Shaping a minibinder against a bacterial histidine kinase

The target is a histidine kinase from Azospirillum doebereinerae, or possibly one domain of it. The binding site spans helices, strands and a loop, mixing hydrophobic patches with charged side chains.

Target sequence: MPQDDIAPASSANAFGIPSAADIRSLTEERKRLKAAEEARERALLDEEEKHRKDLFFSRKLTPEVVDRIMRRVRTAAENGQSELLLGHFPSAWCTDHGRKINVREDGWPDTLQGMAREFYEFWDANLKASGFHIAVEIISFPDGMPGEVGVTLSWSA

The starting minibinder, 77 residues long: RRRRRGSRRGRRRRRIRLLLRQIPIIRRYSSLYKNSEDFFDDDDDDEEERAKRRRRRLEDYEKQIPNLLKQLKRVLQ

This is the structural model for those sequences.
């Protein structure tokens, strides 16, 4: 270390006035702390998304989940609704990234995966003949691009 | 070989049609989103935490409307 490496602001501090470098250091510290906080928040949101995706692909449509769905359907109907949005998921979780759903192309059910696929197959086998309708469509458009797919059950005529 | 190009007017009309199609969809689903569920990806039985997550998702969803209206206004100018 050079022996002359003494801070030149020592005499300025003798009057109780911080140097401009001292003041810049406060601004830089606040920016650093803010950036760290934002990075931590982003990491938490990323971990939530990983967990959400793991559940979506690993979860099964058990009789318990079906019972919860049908109880919520009854409540919605008692409140005067004729449809219920059961869930939504990124279009990227379809095998074709939501292309067939977006353009309403035949064969779109084969692009569904995870819980969306499970529910679609349950509806097709058990609810369709009882008069329930399903809608699977793009419901959000971040930056004008297809975003999330929504799955809606309806019981109107 | 003759090159095929979409006209500037044709691309503008397509963009207007897409935006006009998207806005009614978002308005429809804003109402459904308020009463939506998350049966596909939620194993949390804590009702308070589910309600907090639903509110956050609804807020993010509703931000789309002003953004799309700004895009439509820009294209119409």
């Amino acid at each position: 270390m050079p022996q002359d490496d003494i801070a030149p602001a020592s005499s300025a501090n003798a009057f109780g006035i911080p140097s401009a470098a001292d003041i810049r250091s406060l601004t830089e510290e606040r920016k650093r702390l803010k950036a760290a906080e934002e990075a931590r928040e982003r990491a938490l949101l990323d971990e939530e998304e990983k967990h959400r995706k793991d559940l979506f692909f690993s979860r099964k449509l058990t009789p318990e989940v079906v019972d919860r769905i049908m109880r919520r359907v009854r409540t919605a109907a008692e409140n005067g609704q004729s449809e219920l949005l059961l869930g939504h998921f990124p279009s990227a979780w379809c095998t074709d990234h939501g292309r067939k759903i977006n353009v309403r192309e035949d064969g779109w059910p084969d692009t569904l995966q995870g819980m969306a696929r499970e529910f679609y197959e349950f509806w097709d086998a058990n609810l369709k003949a009882s008069g329930f309708h399903i809608a699977v469509e793009i419901i959000s458009f971040p930056d004008g691009m297809p975003g999330e797919v929504g799955v809606t059950l309806s019981w109107s005529a | 070989r003759r090159r095929r190009r979409g006209s500037r007017r044709g691309r503008r009309r397509r963009r207007i049609r897409l935006l006009l199609r998207q806005i009614p969809i978002i308005r429809r689903y804003s109402s459904l989103y308020k009463n939506s569920e998350d049966f596909f990806d939620d194993d949390d039985d804590d009702e308070e935490e589910r309600a907090k997550r639903r509110r956050r998702r609804l807020e993010d969803y509703e931000k789309q409307i002003p953004n799309l209206l700004k895009q439509l206004k820009r294209v119409l100018q």

The binder meets the target with two helices and the long loop between them. Every structure here is computed, and every effect reflects a model's assessment of the predicted interface rather than a measurement. Each candidate makes changes to the best binder so far, called the working design, and is compared with it.

What does I25V + E37H + D38E + D43S do? Binder Ile25 rests on target Phe141, Glu37 pairs with target Arg72 and the Leu85 backbone, Asp38 grazes target Leu86, and Asp43 lies against target Leu55. The set is predicted to be neutral and is not kept. Val25 still reaches Phe141, and His37 hydrogen-bonds to Arg72, which may make up for the lost salt bridge and backbone bond.

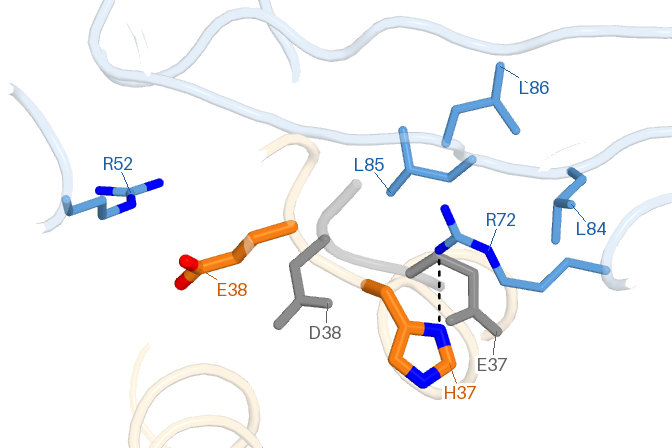
E37H and D38E near target Arg52, Arg72 and Leu86, with old side chains gray, new ones orange and target residues blue. The close-ups each come from a single predicted structure, whose polar contacts are dashed; the discussion ignores those that don't recur across predictions.

How does R56F + Q71N fare? In the second helix, binder Arg56 forms a salt bridge with target Glu48, while Gln71 brushes target Asp143 and Gly144. Predicted affinity decreases. The new phenylalanine leans on target Leu45, perhaps a poor trade for a charge pair, though the two changes cannot be separated.

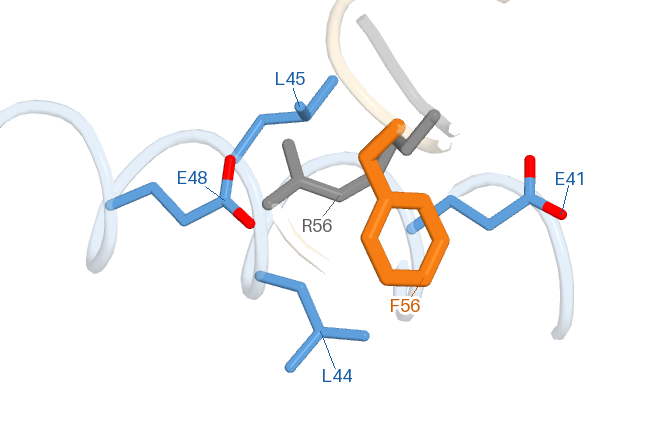
R56F beside target Leu45 and Glu48.

What about Q22L + F39V + L68I + Q71V? Binder Gln22 touches target Phe141 and hydrogen-bonds to the Gly144 backbone, Phe39 nestles among target Arg68, Ile69, Arg72 and Leu86, and the other two make only glancing contact. The combination is predicted to impair binding. Leu22 lacks the hydrogen bond, and Val39 keeps a backbone bond to Leu86 but packs against Ile69 alone. Either loss could matter.

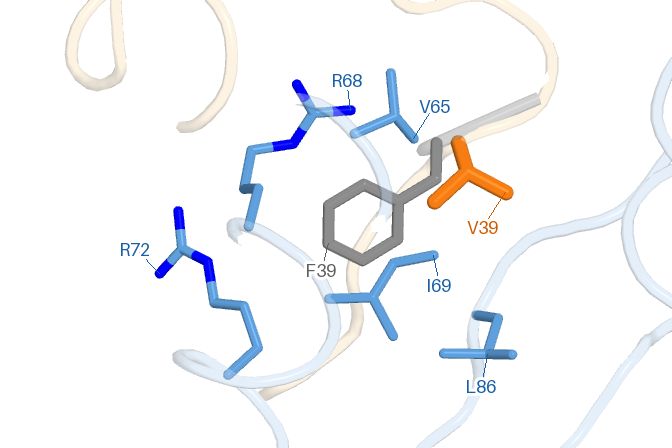
F39V among target Arg68, Ile69, Arg72 and Leu86.

What happens with Q22Y + Y29L + D41K + Y61D? Binder Gln22 holds the target's Phe141 loop, Tyr29 covers target Leu85, Glu137 and Ile139, Asp41 pairs with target Arg52, and Tyr61 lies on target Ile139 and Ser140. Predicted affinity decreases sharply. The binder can no longer be placed reliably, so there are no new contacts to interpret. Disturbing both helices and the loop together may remove too much support.

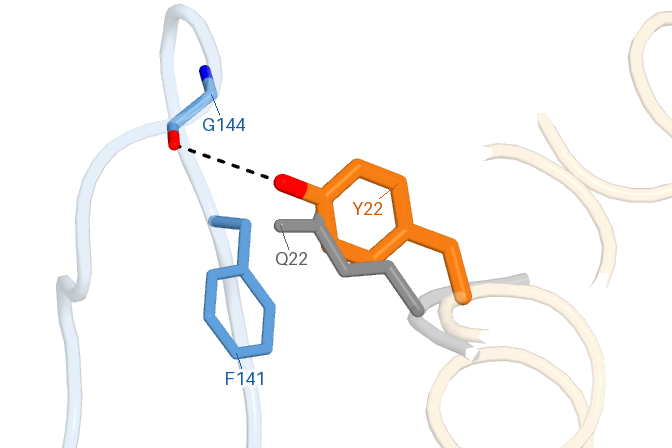
Q22Y with target Phe141 and Gly144.

Does E37D + R53K make a difference? Binder Glu37 bonds to target Arg72 and the Leu85 backbone, while Arg53 has no consistent partner. The pair is predicted to be beneficial and becomes the working design. Asp37 holds Arg72 through its own backbone, Lys53 forms a salt bridge with target Glu48, and binder Asp38 gains hydrogen bonds to target His88. The benefit could come from the new charge pair, the resettled loop or both.

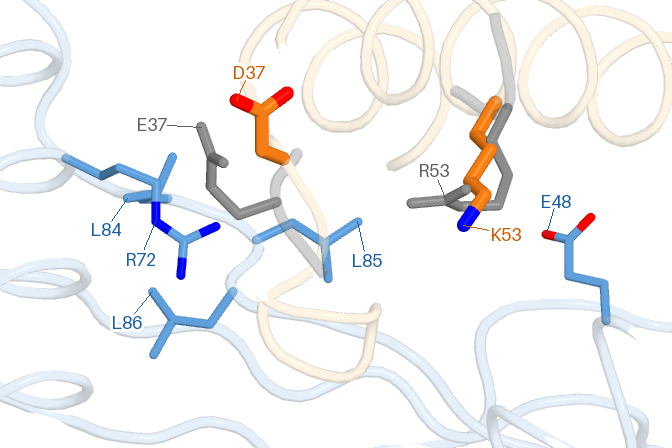
E37D and R53K with target Glu48, Arg72 and Leu85.

What do two arginines, I25R + L68R, bring? Binder Ile25 sits against target Phe141, and Leu68 only skims that ring and target Gly144. They are predicted to be deleterious. Both arginines gain hydrogen bonds to the target's backbone, but Arg25 also comes close to target Arg104. Repulsion, or the cost of partly burying charges beside an aromatic ring, may outweigh those bonds.

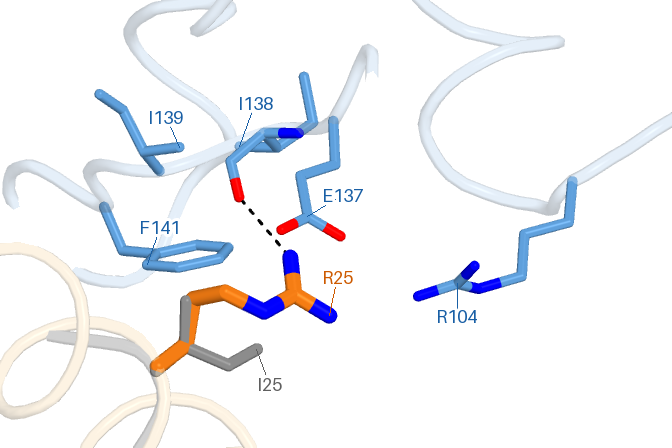
I25R near target Arg104, Glu137, Ile138 and Phe141.

How does the loop respond to F39R? In the working design, binder Phe39 contacts target Ile69, Leu86, Met115 and Phe119. The change is predicted to impair binding. Arg39 lies against target Arg52 and His88 instead, the backbone bond to Leu86 disappears, and neighboring binder residues lose contacts. The hydrophobic pocket probably cannot accommodate a charge, forcing the loop to rearrange.

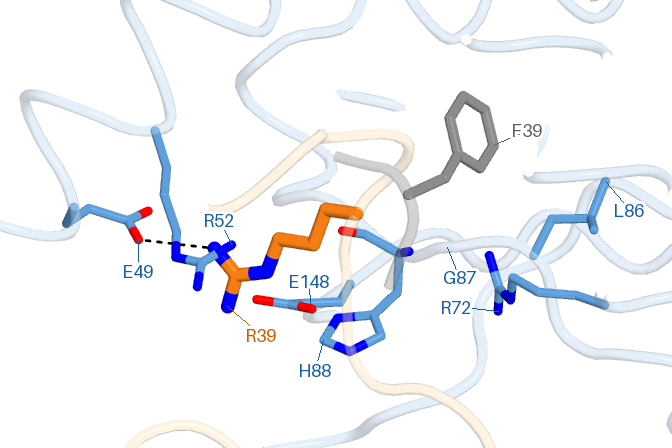
F39R with target Arg52, Leu86 and His88.

Does R50E matter, given that binder Arg50 has no lasting contact with the target? Predicted affinity decreases. Glu50 finds no partner either, but binder Asp38 loses its hydrogen bonds to target His88. Direct contacts do not explain the result, and the charge reversal may act through the loop's shape.

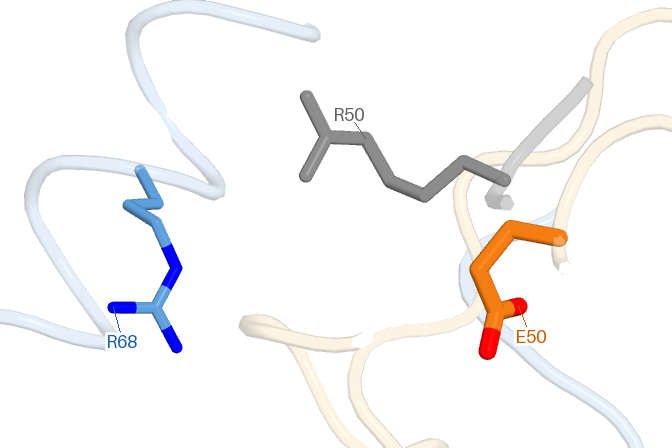
R50E shown with target Arg68.

What comes of Q22D? Binder Gln22 lies against target Phe141 and Gly144, hydrogen-bonding to the glycine's backbone. This candidate is predicted to be deleterious. Asp22 retains only the Phe141 contact. Aspartate is shorter, charged and lacks glutamine's hydrogen bond donor, which probably makes it a poorer partner for this backbone.

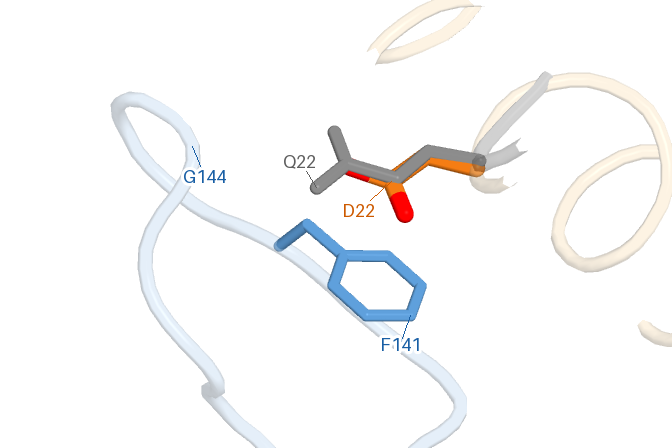
Q22D beside target Phe141 and Gly144.

What does the added hydroxyl of F40Y do? Binder Phe40 is enclosed by target Phe56, Gly87, His88, Phe89, Met115 and Ala116. It is a change predicted to impair binding. Tyr40 hydrogen-bonds to the His88 backbone but loses touch with Gly87, Phe89, Met115 and Ala116, and binder Asp41 loses its salt bridge to target Arg52. The polar tip seems to keep the ring from seating fully in an oily pocket.

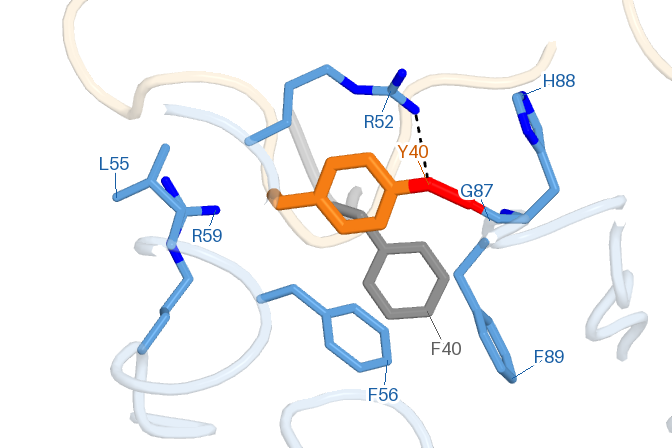
F40Y among target Arg52, Phe56, His88 and Phe89.

And N35S, where binder Asn35 only brushes target Gln81 and Leu84? Predicted affinity is about the same, so asparagine stays. Ser35 makes equally faint contact, suggesting that this loop side chain contributes little.

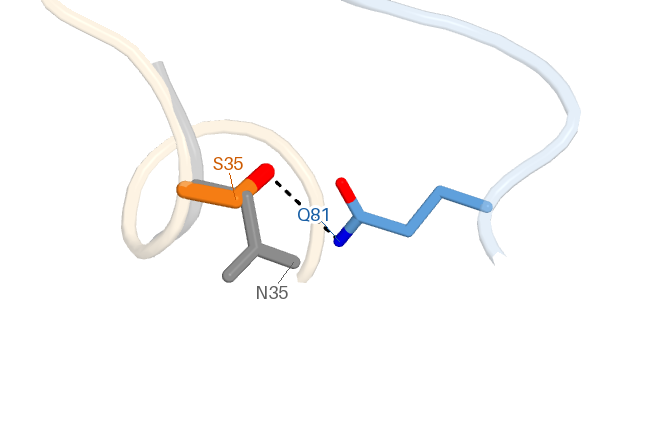
N35S near target Gln81.

How does F39I compare? Binder Phe39 occupies the pocket of target Ile69, Leu86, Met115 and Phe119, with a backbone bond to Leu86. Predicted affinity increases, and Ile39 joins the working design. It keeps Ile69, Leu86 and the backbone bond, while its own backbone gains a hydrogen bond to target Arg59. Isoleucine touches fewer pocket residues, so the advantage may lie in staying hydrophobic while positioning the main chain better.

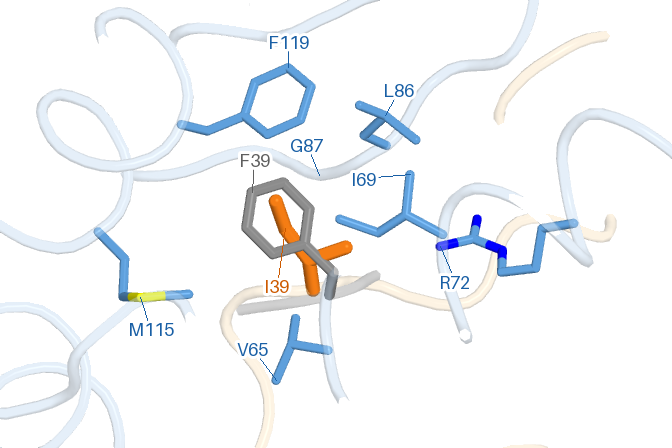
F39I among target Ile69, Leu86, Met115 and Phe119.

What follows from R56F + L68Q? Binder Arg56 now rests on target Leu45 as well as pairing with target Glu48, and Leu68 skims target Phe141 and Gly144. The pair is predicted to be strongly deleterious. The new phenylalanine has no stable contact, Gln68 hardly reaches Phe141, and binder Arg54 ends up near the like charge of target Arg72. Both candidates containing R56F lose ground, which hints that the salt bridge matters, although neither isolates it.

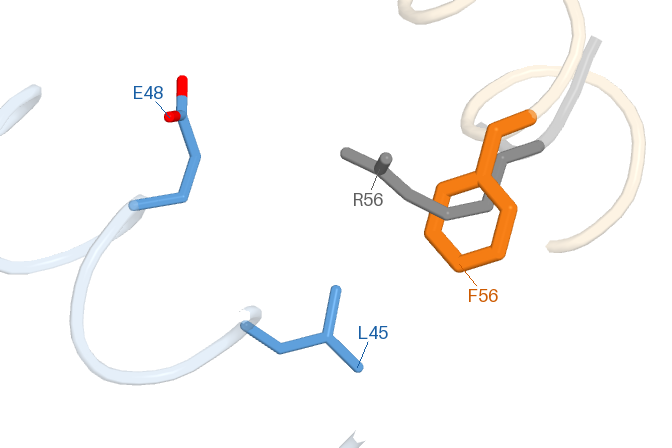
R56F with target Leu45 and Glu48.

What is the effect of D43P? Binder Asp43 currently forms salt bridges with target Arg59 and Arg68. The change is predicted to be neutral, leaving the working design as it is. Pro43 rests against Arg59, and that packing or a stiffer loop may offset the lost charge pairs.

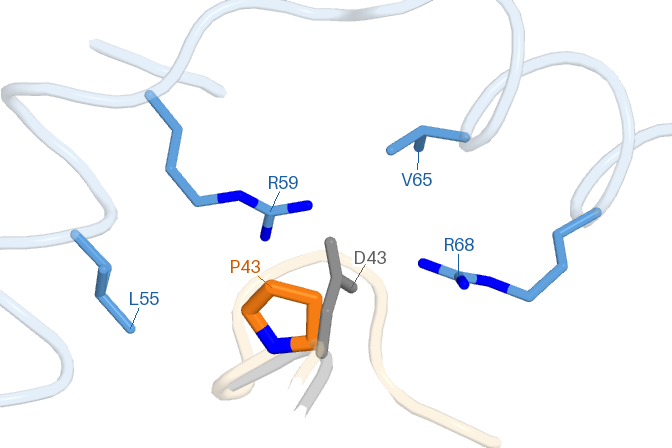
D43P near target Arg59 and Arg68.

Where does N35Q + D43P + R57F + Y61L lead? Binder Asn35 has no steady partner, and Asp43 pairs with target Arg59 and Arg68. Binder Arg57 pairs with target Glu48 but sits near target Arg52, while Tyr61 contacts target Ile139 and Ser140. The set is predicted to improve binding, and all four changes are carried forward. Phe57 lies against target His88, Ile139 and Glu148, Leu61 keeps Ser140, Pro43 meets Arg59, and Gln35 remains free. Since D43P alone is neutral, trading repulsion for aromatic packing at position 57 is a plausible explanation, but no candidate tests it separately.

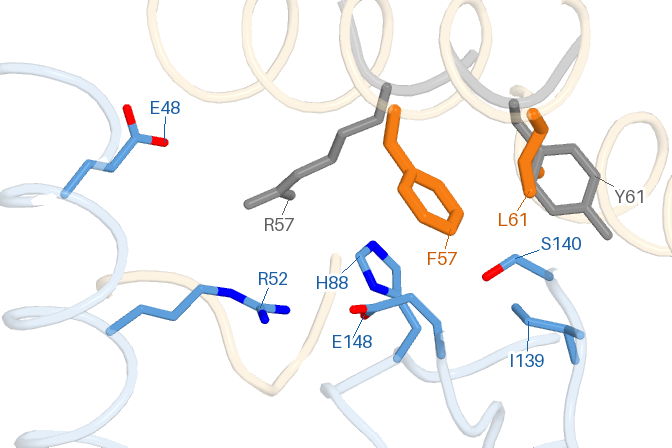
R57F and Y61L with target Arg52, His88, Ile139, Ser140 and Glu148.

Does R28K alter anything? In the first helix, binder Arg28 forms a salt bridge with target Glu83. Predicted affinity is essentially unchanged, and arginine is retained. Lys28 makes the same bridge, so either positive side chain appears to serve.

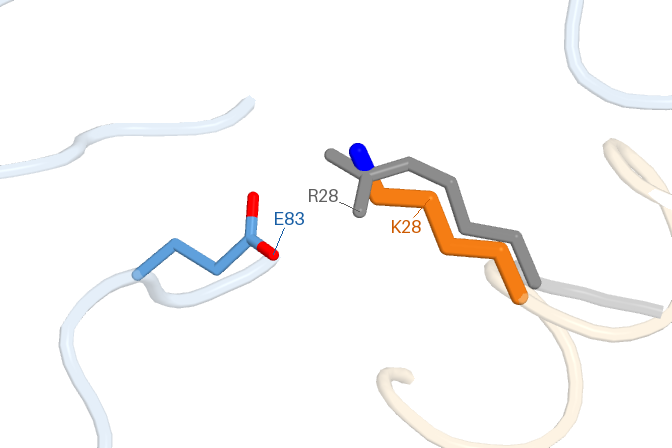
R28K beside target Glu83.

How does Q64L turn out? Binder Gln64 lies against target Phe141 and Pro142 and hydrogen-bonds to the Phe141 backbone. The change is predicted to be deleterious. Leu64 touches only target Ser140, while binder Gln22 lets go of target Gly144 and binder Ile25 leaves Phe141. The glutamine may help hold this target loop where both helices can reach it.

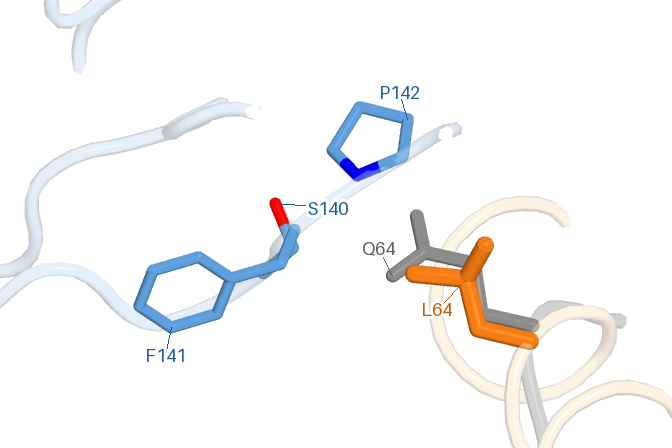
Q64L beside target Ser140, Phe141 and Pro142.

The best design overall carries N35Q + E37D + F39I + D43P + R53K + R57F + Y61L. It is predicted to bind far better than the starting design, and its interface is modelled with confidence.

Final sequence: RRRRRGSRRGRRRRRIRLLLRQIPIIRRYSSLYKQSDDIFDDPDDDEEERAKKRRRFLEDLEKQIPNLLKQLKRVLQ

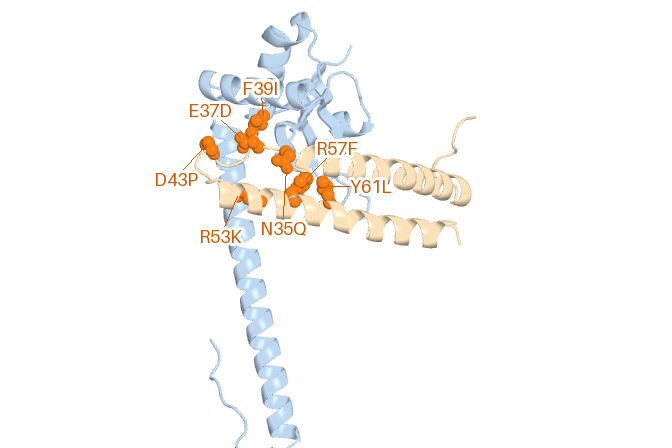
The whole final complex, with the target pale blue, the binder pale orange and side chains that differ from the start as orange spheres.

For this target, the predictions favor a binder loop with two hydrophobic anchors: isoleucine at 39 against target Ile69 and Leu86, and phenylalanine at 40 among target Phe56, Phe89 and Met115. Acidic residues flank them, with binder Asp37 meeting target Arg72, Asp38 bonding to target His88, and both Asp38 and Asp41 pairing with target Arg52.

Around target Phe141, the favored arrangement combines nonpolar packing from binder Ile25 and Ile26 with glutamines at 22 and 64 that hydrogen-bond to the target's backbone. The binder's aromatic Tyr29, Tyr33 and Phe57 cover the target's strands. Positive side chains at binder positions 53 and 56 face target Glu48, and another at 28 faces target Glu83, though the support for 53, 56 and 57 comes only from combined changes. Binder positions 35 and 43 look more tolerant.

The predictions disfavor arginine at binder position 39, tyrosine at 40, glutamate at 50, and giving up the glutamine hydrogen bonds at 22 or 64. With less certainty about the individual changes, they also argue against phenylalanine at binder position 56 and against arginines crowding target Phe141.